Biochemist: The target is a bacterial Rrf2 family transcriptional regulator: MKMSSKARYGLYVAVELAKRYDGGEYVNVAQLAQATGVTEKYLEQIIALMKKGNLVTSTRGANGGYKLADEPQNMTVGQILRAVEDNLEIVDCINKDCGHRCNCVSHNLWQHLYTHINEYLDTISLQHLCEDNL

The starting binder is a nanobody: QVQLQESGGGLVQSGGSLRLSCAASRNIDDLNIMGWYRQAPGNQRELVASISRNGLTFYVDSVKGRFTISRDIAENTVYLQMNSLNPEDTAVYYCKGLEVGKTSKDKYWGKGTQVTVSS

Folding the sequences together gives this model.
Amino acid sequence: MKMSSKARYGLYVAVELAKRYDGGEYVNVAQLAQATGVTEKYLEQIIALMKKGNLVTSTRGANGGYKLADEPQNMTVGQILRAVEDNLEIVDCINKDCGHRCNCVSHNLWQHLYTHINEYLDTISLQHLCEDNL
Amino acid sequence: QVQLQESGGGLVQSGGSLRLSCAASRNIDDLNIMGWYRQAPGNQRELVASISRNGLTFYVDSVKGRFTISRDIAENTVYLQMNSLNPEDTAVYYCKGLEVGKTSKDKYWGKGTQVTVSS
Repeated sequence: MKMSSKARYGLYVAVELAKRYDGGEYVNVAQLAQATGVTEKYLEQIIALMKKGNLVTSTRGANGGYKLADEPQNMTVGQILRAVEDNLEIVDCINKDCGHRCNCVSHNLWQHLYTHINEYLDTISLQHLCEDNL
Repeated sequence: QVQLQESGGGLVQSGGSLRLSCAASRNIDDLNIMGWYRQAPGNQRELVASISRNGLTFYVDSVKGRFTISRDIAENTVYLQMNSLNPEDTAVYYCKGLEVGKTSKDKYWGKGTQVTVSS
């Protein structure tokens, strides 16, 4: 299994926003780029996915930027990764029938693995990830 | 939908112990993370401790070593054992559950139980 750069950088953004959540301030793209080492243009793509997934909120203006849509303890690693990785699909047939010619044994194996991965990732809150208590 | 009901609060002397219970109306293994929050008068509600479905625990620094969160799946109950209590622990304690699905997130709150620690 490979984690894309979108997955890595999505977590970098989420952690940076979580660290600053109690301050109440919105974080602009330039600040995120400096903190994460990721280009502003690529961050805008990641943030657009997170915003579409209702994981961040934004404000406009000179003091505008982005903030987590919920408290870090109410958001999970699984939610972040699914928003930036199109539901963490492992194989093509997870969400559809492979037809009558495909043995169910292989499909069931990948469905089980997919379920376990999502269950694990949804036990890790952003708060927990920030506190390095894994 | 999940209903959460706290119990076990009360008045206790400094240095004493209390055990809070949070009974759930549904199997707690359906909840990804459960936890305890507290709110003192004039303060914002804050996380105290949490436990995930797979047993991973988290504690804020102010309670580490004194508080222990646990769960009993058979009784659908989450516990908070609070030892070495001091007056700063005085607050209303809330049980919370977080249920995360593929496309959904639901938060469930109890009504709270008062803990008062006298000096």

How does it sit?

Structural biologist: Numbering each chain sequentially, the nanobody's CDR1 and CDR2 loops cover the target from Asp122 to Glu131. Its framework residues Tyr37 and Leu47 meet target Gln73, while CDR3 reaches target Asp70, Asn74, Gln79 and Asp122. All structures and effects here are computed predictions, judged at the interface rather than measured.

Biochemist: In the nanobody, what does threonine in place of Ile33 do?

Structural biologist: Computed binding goes down sharply. In CDR1, Ile33 rests against target Thr123 and Ser125, whereas the mutant cannot be placed reliably. The larger, nonpolar side chain probably fits this patch better.

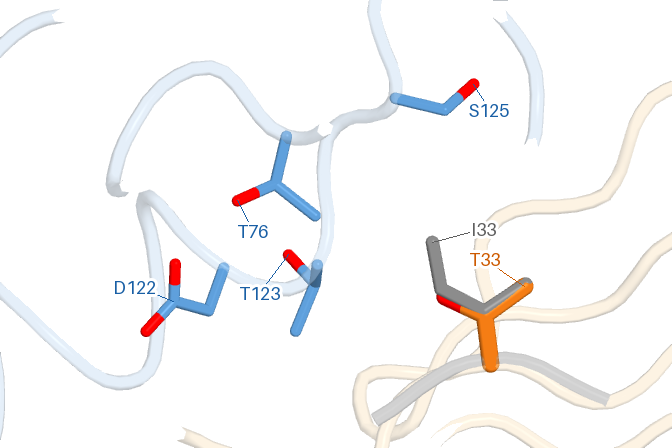
Threonine (orange) in place of Ile33 (gray), overlaid on the parent's pose, with target Thr76, Asp122, Thr123 and Ser125 in blue. Only one of the repeated predictions is pictured each time, with dashes for its possible hydrogen bonds; only those that persist from model to model count as bonds in the text.

Biochemist: What about glycine in place of Ser104?

Structural biologist: Predicted binding is improved, and this design becomes the parent for further mutations. Neither residue touches the target consistently, so contacts don't explain the gain. Glycine may let CDR3 bend more comfortably.

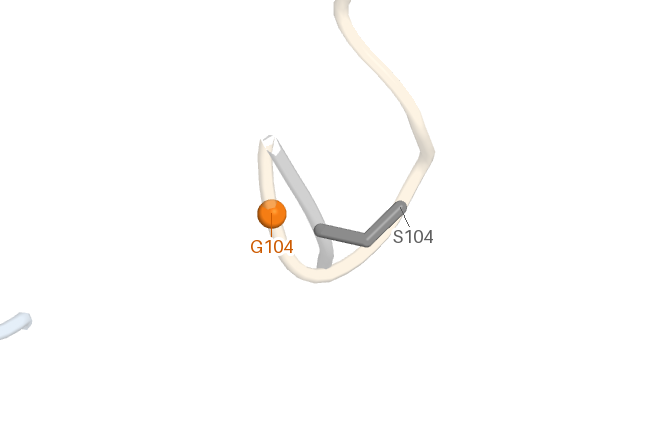
Glycine in place of Ser104, with no target residue close enough to show.

Biochemist: And threonine in place of Leu98?

Structural biologist: That is predicted to be very harmful. This CDR3 leucine lies against target Asn74, and with threonine the nanobody's placement becomes uncertain. A shorter, more polar side chain may fail to fill the space.

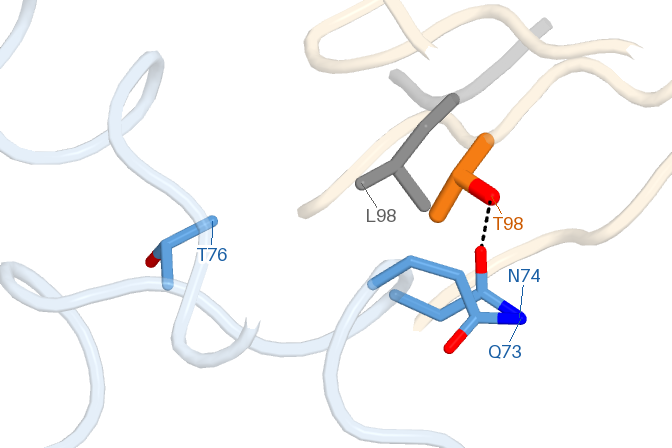
Threonine in place of Leu98, with target Gln73, Asn74 and Thr76.

Biochemist: How does leucine in place of Lys105 fare?

Structural biologist: Predicted binding is reduced. From CDR3, Lys105 forms a salt bridge with target Asp70 and a hydrogen bond to the backbone of target Asn74. Leucine can form neither, a likely reason, though the mutant gives no dependable pose to inspect.

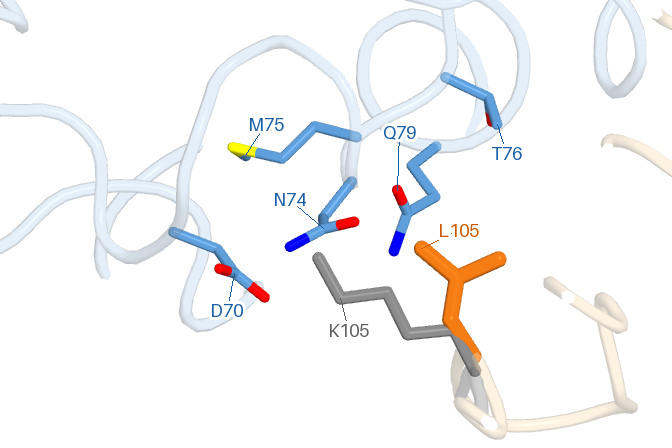
Leucine in place of Lys105, with target residues including Asp70 and Asn74.

Biochemist: What happens with histidine in place of Lys96?

Structural biologist: Computed binding goes up, making this the parent. Either residue hydrogen-bonds from CDR3 to target Asn74, but new contacts appear elsewhere. Binder Tyr37 meets target Glu71, binder Phe58 meets target His128, and binder Ser52 hydrogen-bonds to the backbone of target Thr123. The compact ring may let the whole nanobody settle better.

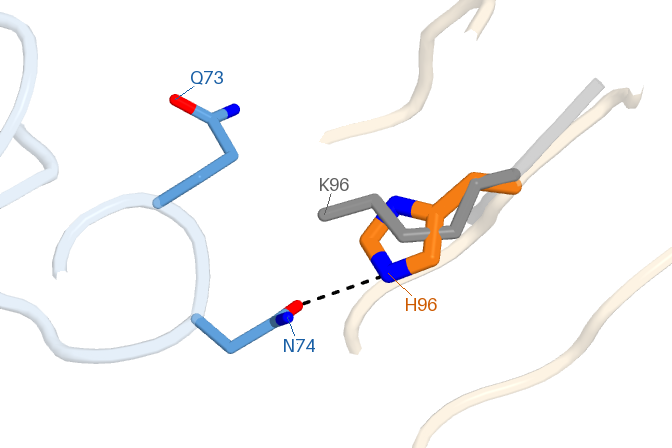
Histidine in place of Lys96, with target Gln73 and Asn74.

Biochemist: And tyrosine in place of Phe58, in CDR2?

Structural biologist: Predicted binding is essentially unchanged, so the parent keeps phenylalanine. Tyrosine still touches target Gln127 and Glu131 but loses His128, while binder Leu56 picks up target Leu134. Either aromatic ring seems to suit this helix.

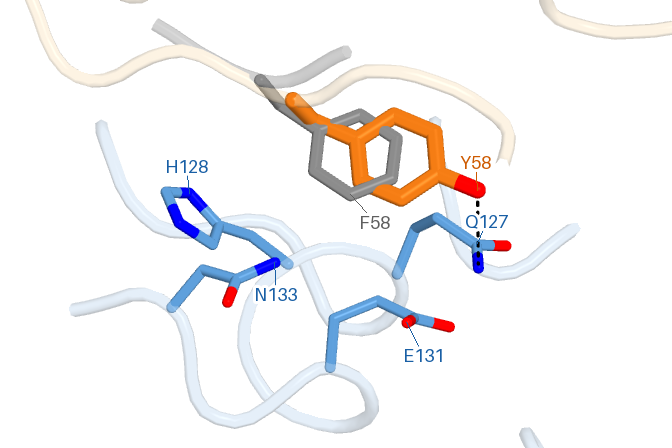
Tyrosine in place of Phe58, with target Gln127, His128, Glu131 and Asn133.

Biochemist: What about threonine in place of Ser50 together with arginine in place of Lys107?

Structural biologist: Computed binding drops steeply. In CDR2, Ser50 hydrogen-bonds to target Gln73, whereas threonine only brushes target His128. In CDR3, Lys107 forms a salt bridge with target Asp70 and leans on Asn74, while arginine, despite its matching charge, hardly touches either. Binder His96 also loses its bond to target Asn74. Either mutation could be responsible.

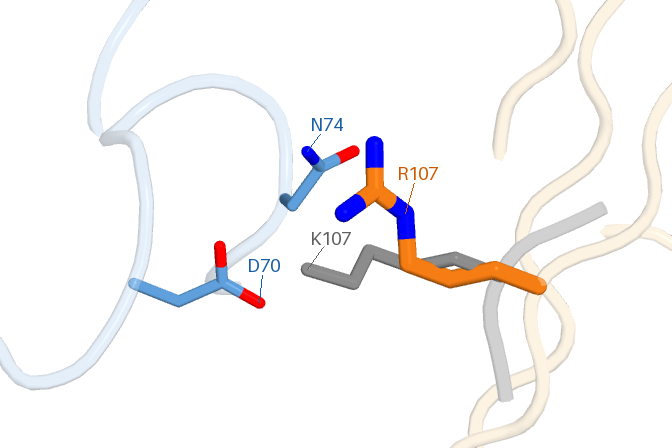
Arginine in place of Lys107, with target Asp70 and Asn74.

Biochemist: And glycine in place of Asn32?

Structural biologist: It is predicted to be harmful. This CDR1 asparagine sits against target Asp122, while glycine merely grazes target Thr123. CDR2 gains some contacts, but its Ser52 and Asn54 lose their hold on Thr123, suggesting that Asn32 helps position the neighbouring loop.

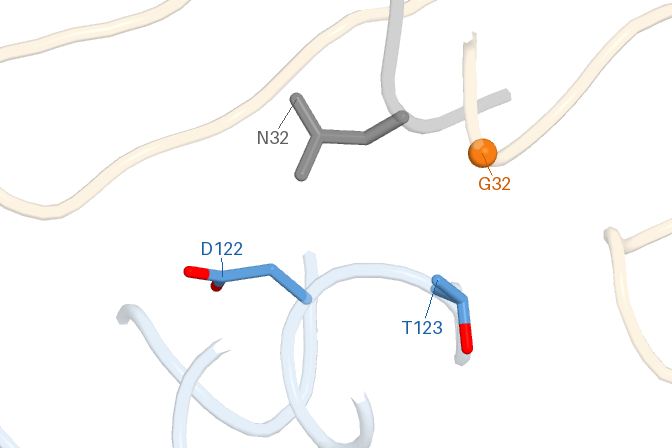
Glycine in place of Asn32, with target Asp122 and Thr123.

Biochemist: What does threonine in place of His96 do?

Structural biologist: Predicted binding is greatly reduced, and no convincing pose emerges. Lysine and histidine both hydrogen-bond to target Asn74 from here, so threonine, although polar, may simply be too short.

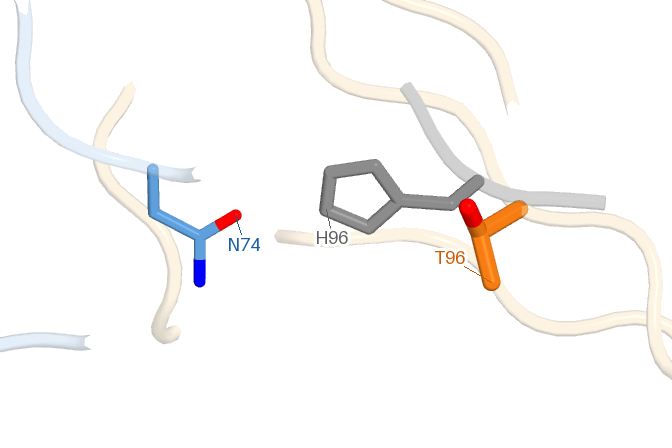
Threonine in place of His96, with target Asn74.

Biochemist: How about valine in place of Thr57?

Structural biologist: That is predicted to be harmless, but brings no gain and isn't kept. Both residues only skim target His128, so the hydroxyl at this CDR2 position appears dispensable.

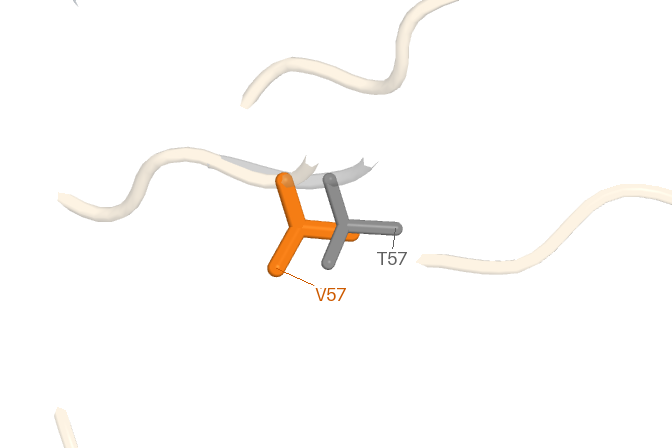
Valine in place of Thr57, with no target residue near enough to draw.

Biochemist: And threonine in place of Ser52?

Structural biologist: Computed binding goes down a long way. Threonine still touches target Thr123, but lacks the CDR2 serine's hydrogen bond to its backbone. Binder Ile33 and Asn54 also stop nestling against Thr123, although binder Asn32 gains a bond to the backbone of target Asp122. The extra methyl probably crowds a snug site.

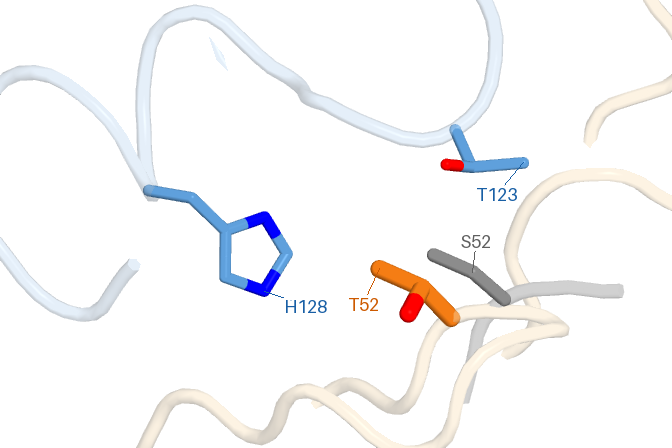
Threonine in place of Ser52, with target Thr123 and His128.

Biochemist: What about serine in place of Asn54, with glycine in place of Lys102?

Structural biologist: The pair is predicted to be very harmful. In CDR2, Asn54 presses against target Thr123 and hydrogen-bonds to it, while serine scarcely reaches it. In CDR3, Lys102 only grazes target Arg82, and glycine makes no lasting contact. Losing Asn54 looks the likelier cause, but neither mutation is seen alone.

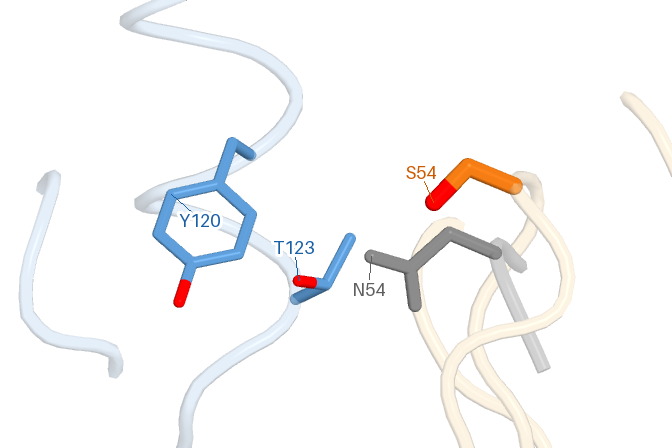
Serine in place of Asn54, with target Tyr120 and Thr123.

Biochemist: How does asparagine in place of Ile33 fare?

Structural biologist: Predicted binding is reduced. Isoleucine's close fit against target Thr123 and Ser125 gives way to faint contacts with Gln73, Asp122 and Thr123, and binder Ser52 loses its hydrogen bond. As with threonine, a polar side chain seems a poor substitute here.

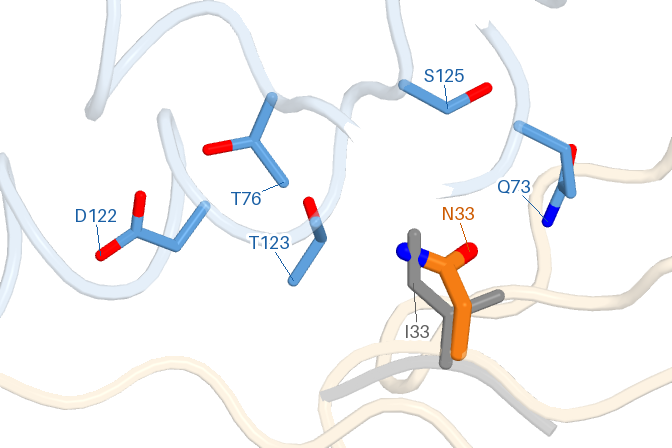
Asparagine in place of Ile33, with target residues including Gln73, Asp122, Thr123 and Ser125.

Biochemist: And serine in place of Arg53, with arginine in place of Gly101?

Structural biologist: Computed binding goes up, and both mutations pass into the parent. In CDR2, Arg53 lightly touches target Glu119 and Thr123, and serine brushes just the latter. In CDR3, either residue at 101 only skims target Arg82. These marginal contacts don't explain the gain, and neither mutation can be credited alone.

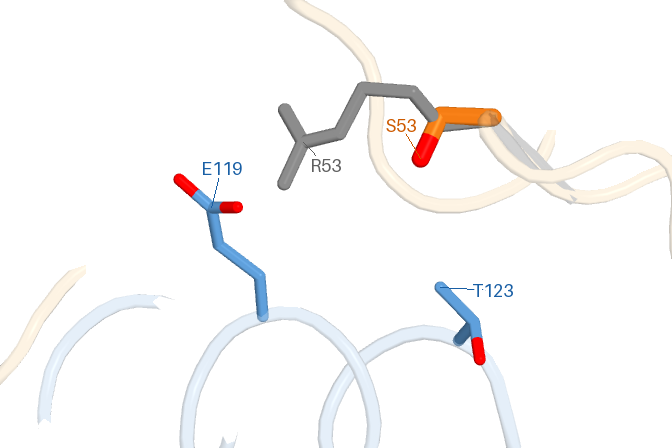
Serine in place of Arg53, with target Glu119 and Thr123.

Biochemist: What about threonine in place of Ile33, with arginine in place of Leu56?

Structural biologist: Predicted binding falls sharply. The parent's Ile33 meets target Thr123 and Ser125, and its CDR2 Leu56 meets target His128, but the mutant has no trustworthy placement. Threonine at 33 is already damaging alone, so arginine's own effect stays unclear.

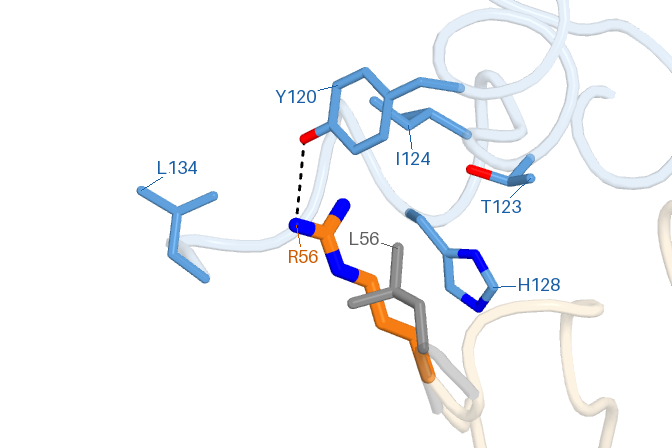
Arginine in place of Leu56, with target residues including Thr123, His128 and Leu134.

Biochemist: And aspartate in place of Ser52?

Structural biologist: It is predicted to be highly harmful. Serine tucks against target Thr123 and bonds to its backbone, while aspartate leaves the pose unresolved. Like threonine, it may be too bulky, and burying its charge could add a cost.

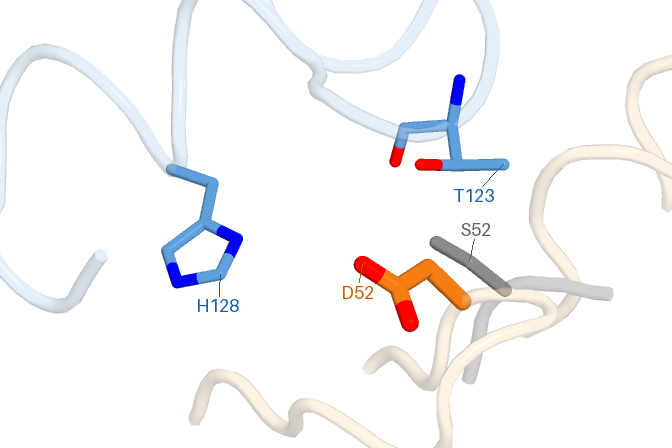
Aspartate in place of Ser52, with target Thr123 and His128.

Biochemist: Which design comes out best overall?

Structural biologist: The one carrying Ser53, His96, Arg101 and Gly104: QVQLQESGGGLVQSGGSLRLSCAASRNIDDLNIMGWYRQAPGNQRELVASISSNGLTFYVDSVKGRFTISRDIAENTVYLQMNSLNPEDTAVYYCHGLEVRKTGKDKYWGKGTQVTVSS

Its predicted binding is much improved over the start, with moderate confidence in the modelled interface.

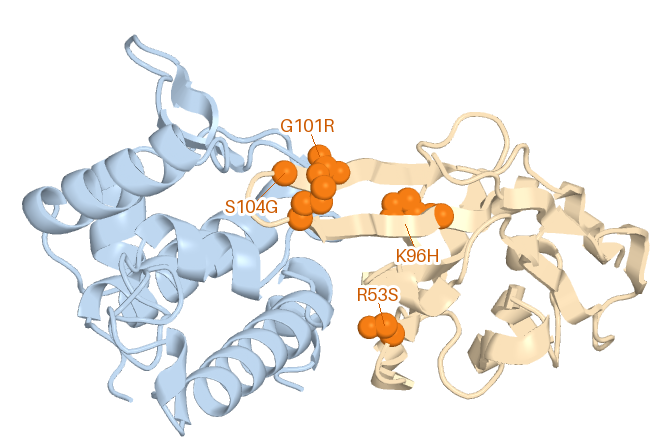
The final complex, with the target pale blue, the binder pale orange and the mutated side chains as orange spheres.

Biochemist: So what does this target want from a binder?

Structural biologist: Around target Asp122, Thr123 and Ser125, the predictions favor a close fit from the binder: asparagine at 32, nonpolar isoleucine at 33, a small hydrogen-bonding serine at 52 and probably asparagine at 54. Against the target helix bearing Gln127 and Glu131, they accept either phenylalanine or tyrosine at binder position 58.

Around target Asp70 and Asn74, they favor a binder with hydrogen-bonding histidine at 96, leucine's bulk at 98, and positively charged lysine at 105 and probably 107. They argue against making position 33 polar, enlarging 52, stripping the side chain from 32, shortening 96 or 98 to threonine, or removing the charge at 105.